Sequence changes in a minibinder against a JAB1/MPN/MOV34 metalloenzyme domain-containing protein

The target was a JAB1/MPN/MOV34 metalloenzyme domain-containing protein from Chloroflexota.

Target sequence: MGRTDSIICDFNELIFGGGGIMLPTLVIPSACYHRMLKHIQACIPEEACGILGGKGMNVELVIPVTNREHSPVRFYMEPLELLHALETLESEQLEMNGIFHSHPTGPQIPSETDIKEFLYTGIPTLIWSYTDTGWVLRAFQICKGNYEEIGLYLE

Starting binder sequence: VSAEERRERRRQFLRDMRAVLDALLEMHEEALEEAEEDGLSYDEADAQFERMKENLERYIAASLAQFN

Predicted starting complex, target first:
Amino acid sequence: MGRTDSIICDFNELIFGGGGIMLPTLVIPSACYHRMLKHIQACIPEEACGILGGKGMNVELVIPVTNREHSPVRFYMEPLELLHALETLESEQLEMNGIFHSHPTGPQIPSETDIKEFLYTGIPTLIWSYTDTGWVLRAFQICKGNYEEIGLYLE
Amino acid sequence: VSAEERRERRRQFLRDMRAVLDALLEMHEEALEEAEEDGLSYDEADAQFERMKENLERYIAASLAQFN
Repeated sequence: MGRTDSIICDFNELIFGGGGIMLPTLVIPSACYHRMLKHIQACIPEEACGILGGKGMNVELVIPVTNREHSPVRFYMEPLELLHALETLESEQLEMNGIFHSHPTGPQIPSETDIKEFLYTGIPTLIWSYTDTGWVLRAFQICKGNYEEIGLYLE
Repeated sequence: VSAEERRERRRQFLRDMRAVLDALLEMHEEALEEAEEDGLSYDEADAQFERMKENLERYIAASLAQFN
């Protein structure tokens, strides 16, 4: 009981500088939400991926990236495209504040592979999962072989 | 470290990564030309280039935490 509350408070301190007990929340404009969804749908049956740019926890830009693996169960962002995407964010005075990918057939949470192979420490990962009711988006912070779900607010 | 200093370090990092990528592209092009002159398949040159790109992405990912 107290351990869970302590972990949540520590996470809030890390992300929001000790501003309270609110869960960290990524703010996603409707246009950005639909931009990701369009890309996810276009890549079926393969996992899709890309990066998000913005300021703090406010998403402003979606940049789809080719999944070099071309796989329904793994993703690996094409490095040339990734560099171009980061250069684009810099030119827009934005920072990378999210990485997204899709699970056409996988779970709604980070897979064992996602956790083990996660390279982008400190950057939220967003997972699109296909369910009975359609595509669902959830966001997580992955660290040290584990994960914590974070909030999403759709504008 | 100030937010402005962090942004400048990130800009310099990206310029350096662009220079590395450009060098890899030149090396790959030279390797393809050598294979063609020798009547060899492009497969080894292409495989090496893919490995180098993969290493670059890992380096970028590991480095990003320094600048956010």

Every structure and binding outcome described here was predicted by computation, and none was measured.

The first variant, M17F+E50S+E54R+A61L, ranked worse than the starting design, which remained the working design. Originally, binder Met17 rested on target Leu83, and binder Ala61 on target Leu119 and Tyr120. Binder Glu50 and Glu54 both formed salt bridges with target Arg68. The variant could not be placed reliably on the target, so its contacts were unknown and no single change could be blamed.

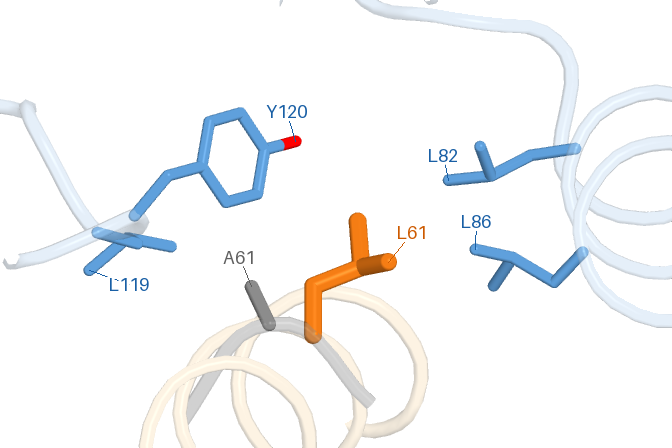
A61L near target Leu82, Leu86, Leu119 and Tyr120, with the old side chain gray, the new one orange and target residues blue. Only one of the repeated predictions is pictured each time, with dashes for its possible hydrogen bonds; some don't hold up in repeat predictions, and the text doesn't count them.

With I60M+N68Q, predicted affinity rose, and this variant became the working design. Ile60, in the binder's second helix, had only grazed target Leu82 and Leu86, whereas the flexible Met60 packed against Leu82 and Leu83. At the binder's C-terminus, Gln68 replaced a loosely engaged asparagine, lying against target Glu95 and hydrogen bonding to the backbone of Met96. Greater reach may have helped at either position.

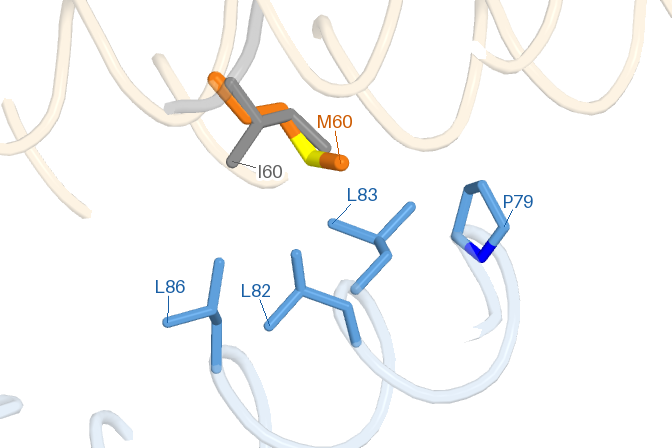
I60M beside target Pro79, Leu82, Leu83 and Leu86.

E57D+Q68R was predicted to bind more weakly and was dropped. Binder Asp57 kept the glutamate's hydrogen bonds to target Tyr76 and Tyr120 and added contact with Pro79. Binder Arg68, however, lay against target Gly122 and Ile123, giving up the hydrogen bond to Met96, and binder Met60 lost touch with target Leu82. These losses offered a plausible explanation.

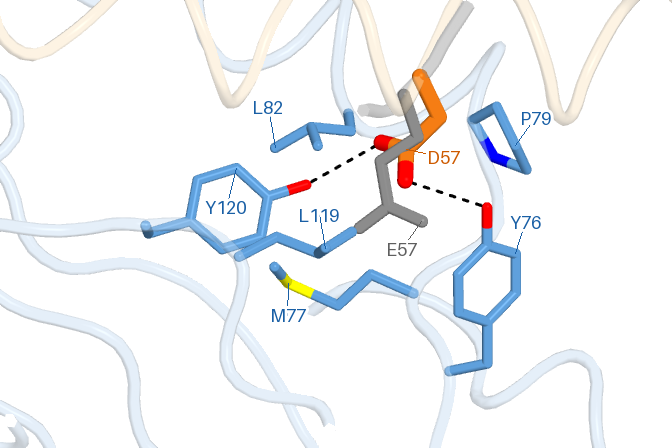
E57D with target Tyr76, Pro79 and Tyr120.

Predicted affinity fell sharply for L14I+M60Q+A61V, which was also set aside. Leu14, in the binder's first helix, had packed against target Leu86, Glu87 and Glu90. The variant put β-branched residues at positions 14 and 61 and a polar amide at position 60, which had faced target leucines. Any of these might have disturbed packing, but no dependable binding arrangement emerged to show which.

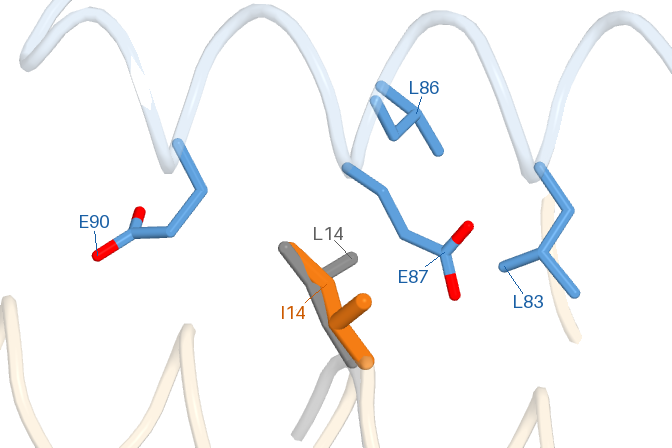
L14I next to target Leu83, Leu86, Glu87 and Glu90.

E57V+Q68Y was predicted to be neutral, leaving the working design unchanged. Binder Val57 touched target Pro79 in place of the glutamate's hydrogen bonds to the two tyrosines. Binder Tyr68 packed on target Glu95 and Met96 without the backbone hydrogen bond. New nonpolar contact may have roughly offset the lost polar interactions.

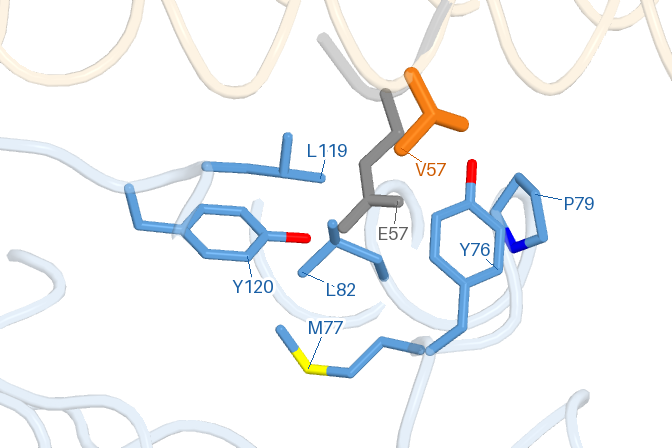
E57V among target Tyr76, Pro79, Leu82 and Tyr120.

The single change E57R ranked better and was carried forward. Binder Arg57 lay against target Tyr76 and Pro79, presumably using the hydrocarbon portion of its side chain, and formed no salt bridge. Binder Leu64 gained contact with target Met96 and Ile123, while binder Lys53 lost its salt bridge to target Glu78. The glutamate's hydrogen bonds were thus dispensable, and packing seemed to matter more here.

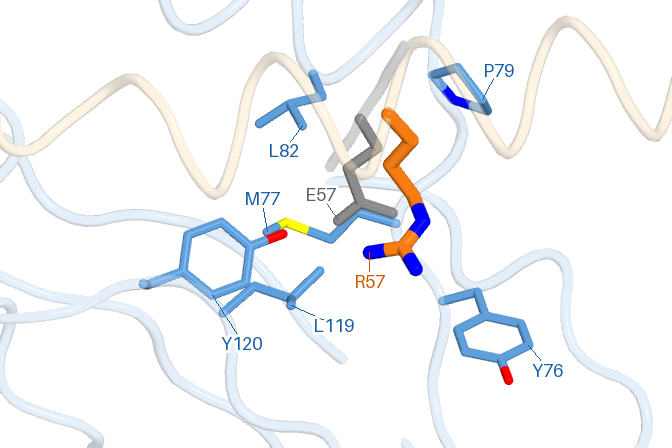
E57R alongside target Tyr76, Pro79, Leu82 and Tyr120.

D22Y+K53G+E54R+R57V was predicted to bind much more tightly and became the working design. Gly53 removed a binder lysine that had sat near the like-charged target Arg68, and its backbone hydrogen bonded to target Tyr76. Binder Glu54 had by then lost its steady contacts, whereas Arg54 formed a salt bridge with target Glu69 and engaged Tyr76 through packing and a backbone hydrogen bond. Binder Val57 added target Leu82 to its position's contacts, and neither residue at binder position 22 touched the target consistently. Better charge matching and closer packing probably contributed, although the changes were not separated. E54R had also appeared in the first variant, so it did not guarantee a gain.

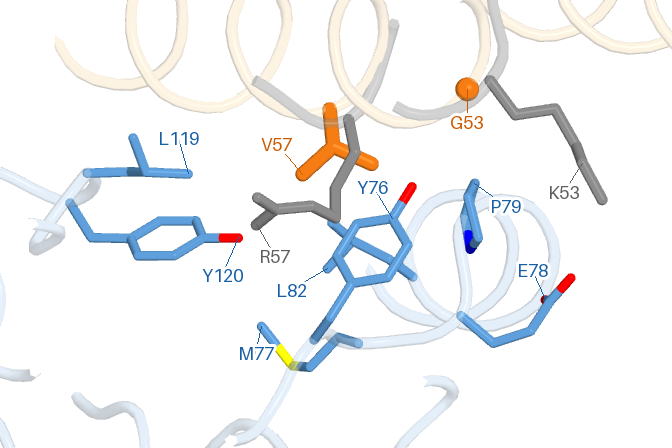
R57V and K53G with target Tyr76, Glu78, Pro79 and Leu82.

E50L+G53M ranked far worse and was not retained. The binder adopted a different pose, in which neither new residue held a contact with the target. Binder Leu50 could not replace the glutamate's salt bridge to target Arg68, and binder Met53 may have been too bulky where the glycine backbone had approached target Tyr76.

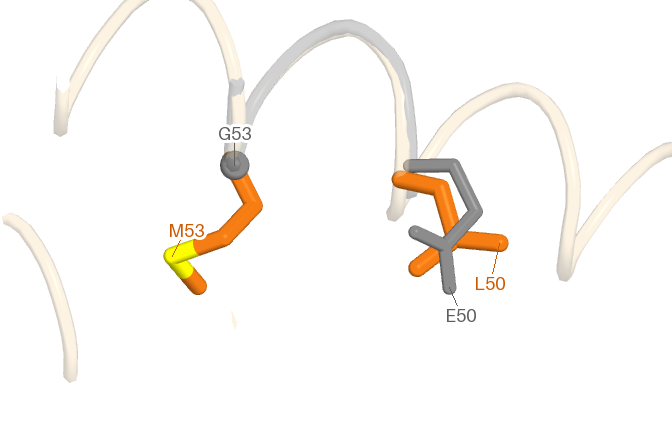
E50L and G53M, with the old binder laid onto the new pose and no target residue close enough to be drawn.

For R54E+Q68N, predicted affinity was much lower, and the working design stood. Binder Glu54 preserved the contacts with target Tyr76 but placed a negative charge beside Glu69, probably turning attraction into repulsion. Binder Asn68, one methylene shorter than glutamine, only brushed target Glu95, Met96 and Ile123 and lost the backbone hydrogen bond.

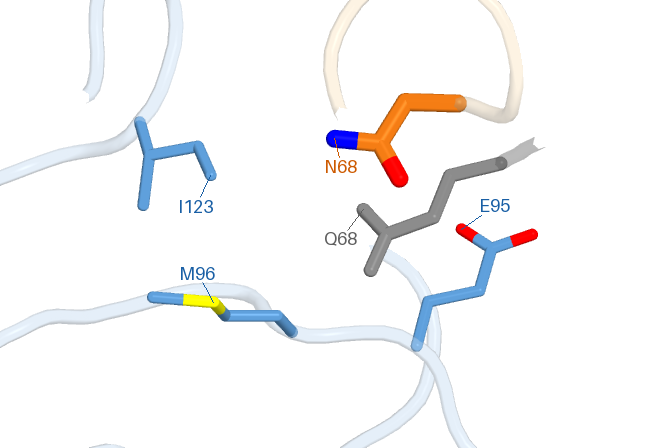
Q68N near target Glu95, Met96 and Ile123.

On its own, L21K was predicted to be deleterious, so leucine was kept. Binder Leu21 had nestled against target Pro79, Leu80 and Leu83. The lysine made no lasting contact, and the binder settled in another pose, suggesting that this nonpolar patch accommodated a charged group poorly.

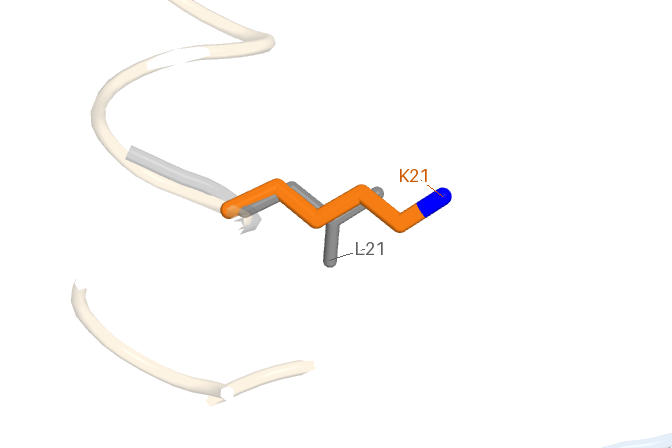
L21K, with the old binder laid onto the new pose and no target residue near enough to be drawn.

V57E+Q68N lowered predicted affinity markedly and was discarded. Binder Glu57 hydrogen bonded to target Tyr120 and packed on Leu82, Leu119 and Tyr120, but left Tyr76 and Pro79. Binder Asn68 had no stable partner. The pose shifted, and the salt bridge between binder Arg11 and target Glu90 disappeared. The result agreed with the earlier preference for packing at position 57, although Q68N could also have been responsible.

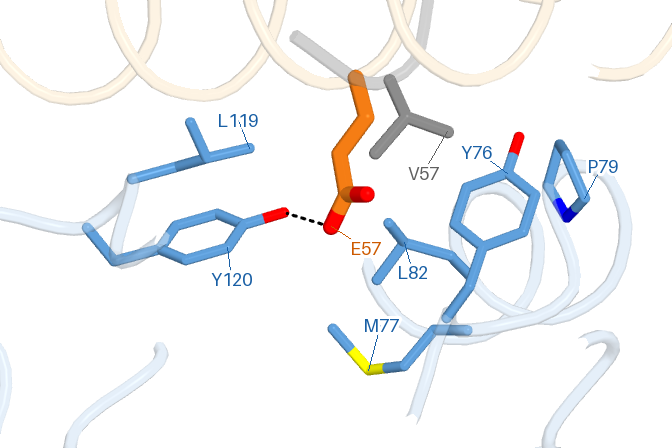
V57E with target Tyr76, Pro79, Leu82, Leu119 and Tyr120.

E50A+A61K+L64V ranked worse and was not adopted. In a changed pose, binder Ala50 no longer reached target Arg68, and binder Lys61 lay against target Thr121 instead of Leu119 and Tyr120. Binder Val64 merely skimmed target Glu117, where leucine had packed on Leu86 and Tyr120. Losing both a salt bridge and nonpolar packing may have unseated the second helix.

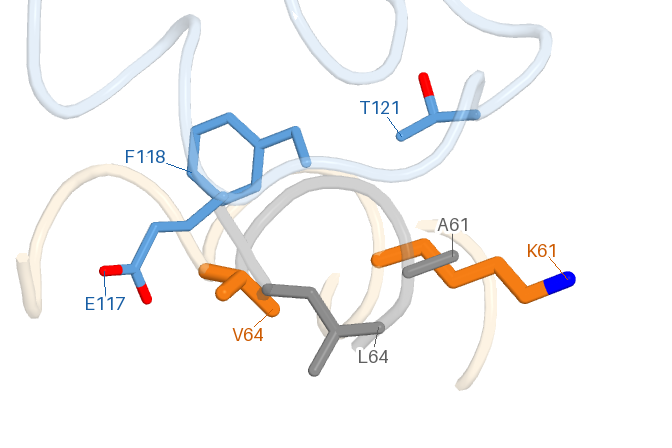
L64V and A61K near target Glu117, Phe118 and Thr121, with the old binder laid onto the new pose.

L21A+V57M was predicted to bind far more weakly, and the working design was kept. Binder Ala21 scarcely reached target Leu80 and Leu83. Binder Met57 retained the valine's partners and added target Met77, so the contacts pointed to lost packing at position 21 as the likelier cause. Crowding by the methionine could not be excluded.

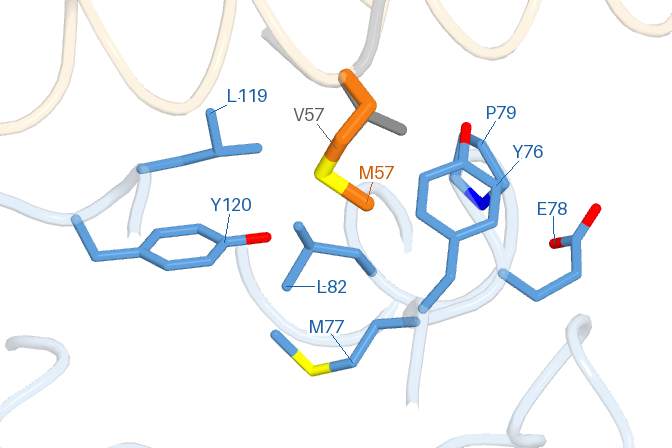
V57M among target Tyr76, Met77, Pro79 and Leu82.

Predicted affinity fell steeply with E50N+R54A, and neither change was kept. Binder Asn50 still hydrogen bonded to target Arg68, and binder Ala54 still engaged target Tyr76. The salt bridges to target Arg68 and Glu69 were both gone, however, suggesting that neutral contacts were a poor substitute for complementary charges on this loop.

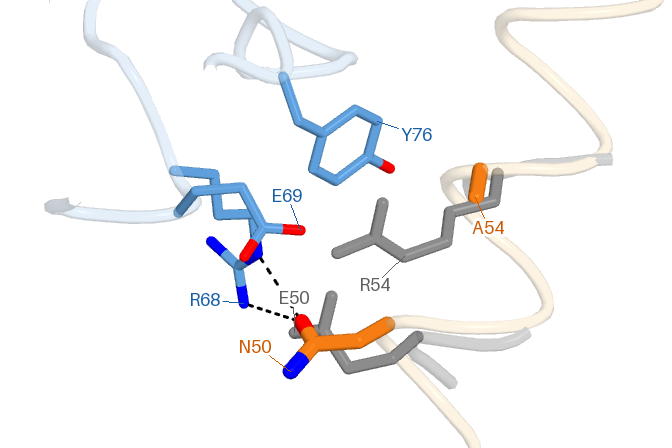
R54A and E50N facing target Arg68, Glu69 and Tyr76.

E50D+L64M was predicted to be beneficial and became the working design. Binder Asp50 preserved the salt bridge to target Arg68 and added packing on Tyr76. Binder Met64 stayed on target Leu86 and exchanged Tyr120 for Met96. Binder Phe49, Val57 and Met60 gained contact with target Arg68, Met77 and Leu86, respectively, while binder Gly53 lost its hydrogen bond and binder Arg58 and Ala61 left target Leu119. The second helix appeared to have settled more favorably, through either change or both.

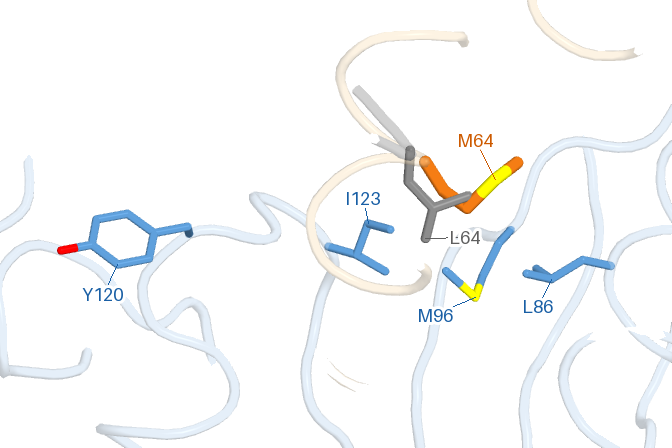
L64M with target Leu86, Met96, Tyr120 and Ile123.

A19V+M27E+A61I ranked better and was carried forward. Binder positions 19 and 27 made no consistent target contact before or after. Binder Ala61 had by now only a glancing contact with the target, whereas Ile61 packed against target Met77, Leu82 and Ile99. Binder Phe49 also reached target Pro79, and binder Ala65 reached target Thr121. Filling a nonpolar recess was the most direct explanation, though A61I was not isolated. Leucine and valine at this position had belonged to poorer variants, with other accompanying changes and before the helix's contacts had shifted.

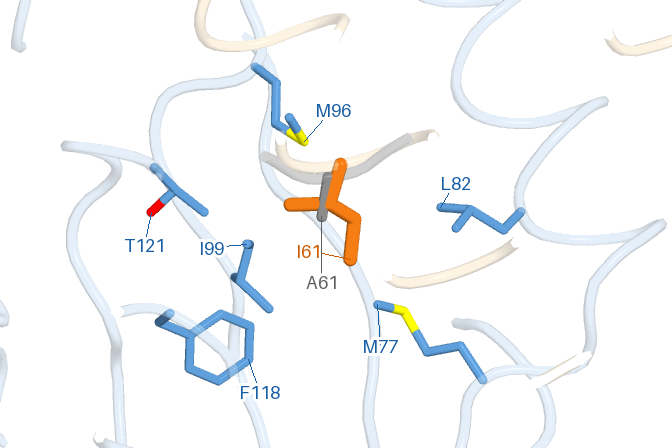
A61I beside target Met77, Leu82, Met96 and Ile99.

With R11K+L14M, predicted affinity was essentially unchanged, and the working design stayed as it was. Binder Lys11 still lay against target Glu90 but lacked the arginine's salt bridge. Binder Met14 kept the leucine's contacts and added target Leu83. The extra packing may have balanced the lost charge pair, or both differences may have mattered little.

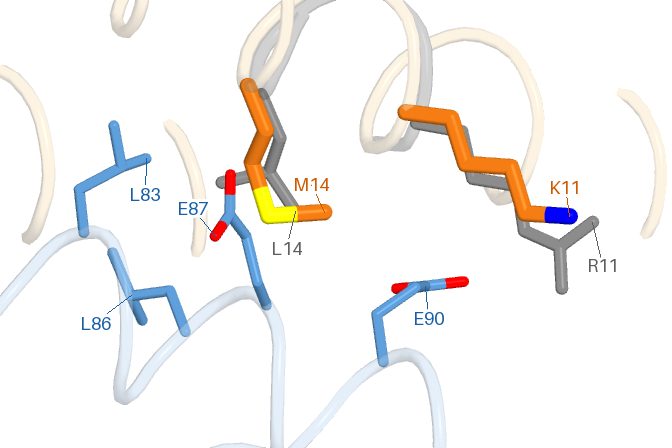
L14M and R11K with target Leu83, Leu86, Glu87 and Glu90.

The best design overall was the one produced by A19V+M27E+A61I. It ranked far better than the start, had a confidently predicted interface, and carried A19V+D22Y+M27E+E50D+K53G+E54R+E57V+I60M+A61I+L64M+N68Q.

Final binder sequence: VSAEERRERRRQFLRDMRVVLYALLEEHEEALEEAEEDGLSYDEADAQFDRMGRNLVRYMIASMAQFQ

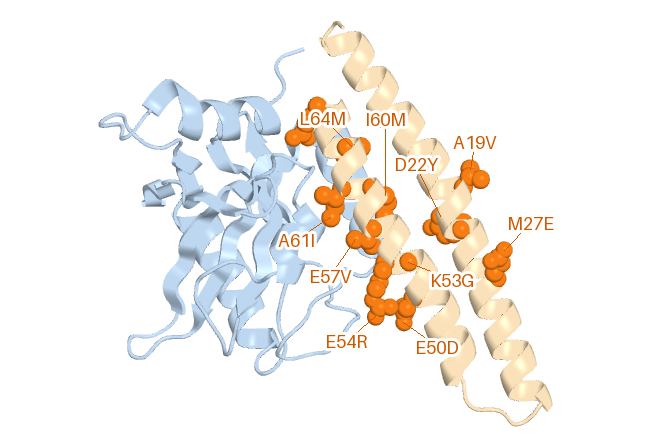
The whole final complex, with the target pale blue, the binder pale orange and side chains that differ from the start as orange spheres.

Taken together, the predictions favored a binder that covered the nonpolar surface of the target helix running from Pro79 to Glu90. From the binder's first helix, this meant leucine or methionine at position 14 and a sizeable hydrophobic residue at 21, with Leu21, Tyr22 and Leu25 finally meeting at target Leu80. From the second, it meant valine at 57 against target Tyr76 and Pro79, methionines at 60 and 64 against target Leu86, and isoleucine at 61 reaching target Ile99. Most of these preferences were inferred from combined changes.

Around this core, the predictions favored complementary charges: an acid at binder position 50 for target Arg68, arginine at 54 for target Glu69, and first-helix arginines facing target Glu87 and Glu90. Glycine suited binder position 53, and glutamine at 68 reached the backbone of target Met96. The features to avoid, as judged by predicted binding, were lysine at 21 and glutamate at 57 and, less certainly, alanine at 21, bulk at 53, asparagine at 68, and loss of the matching charges at 50 and 54.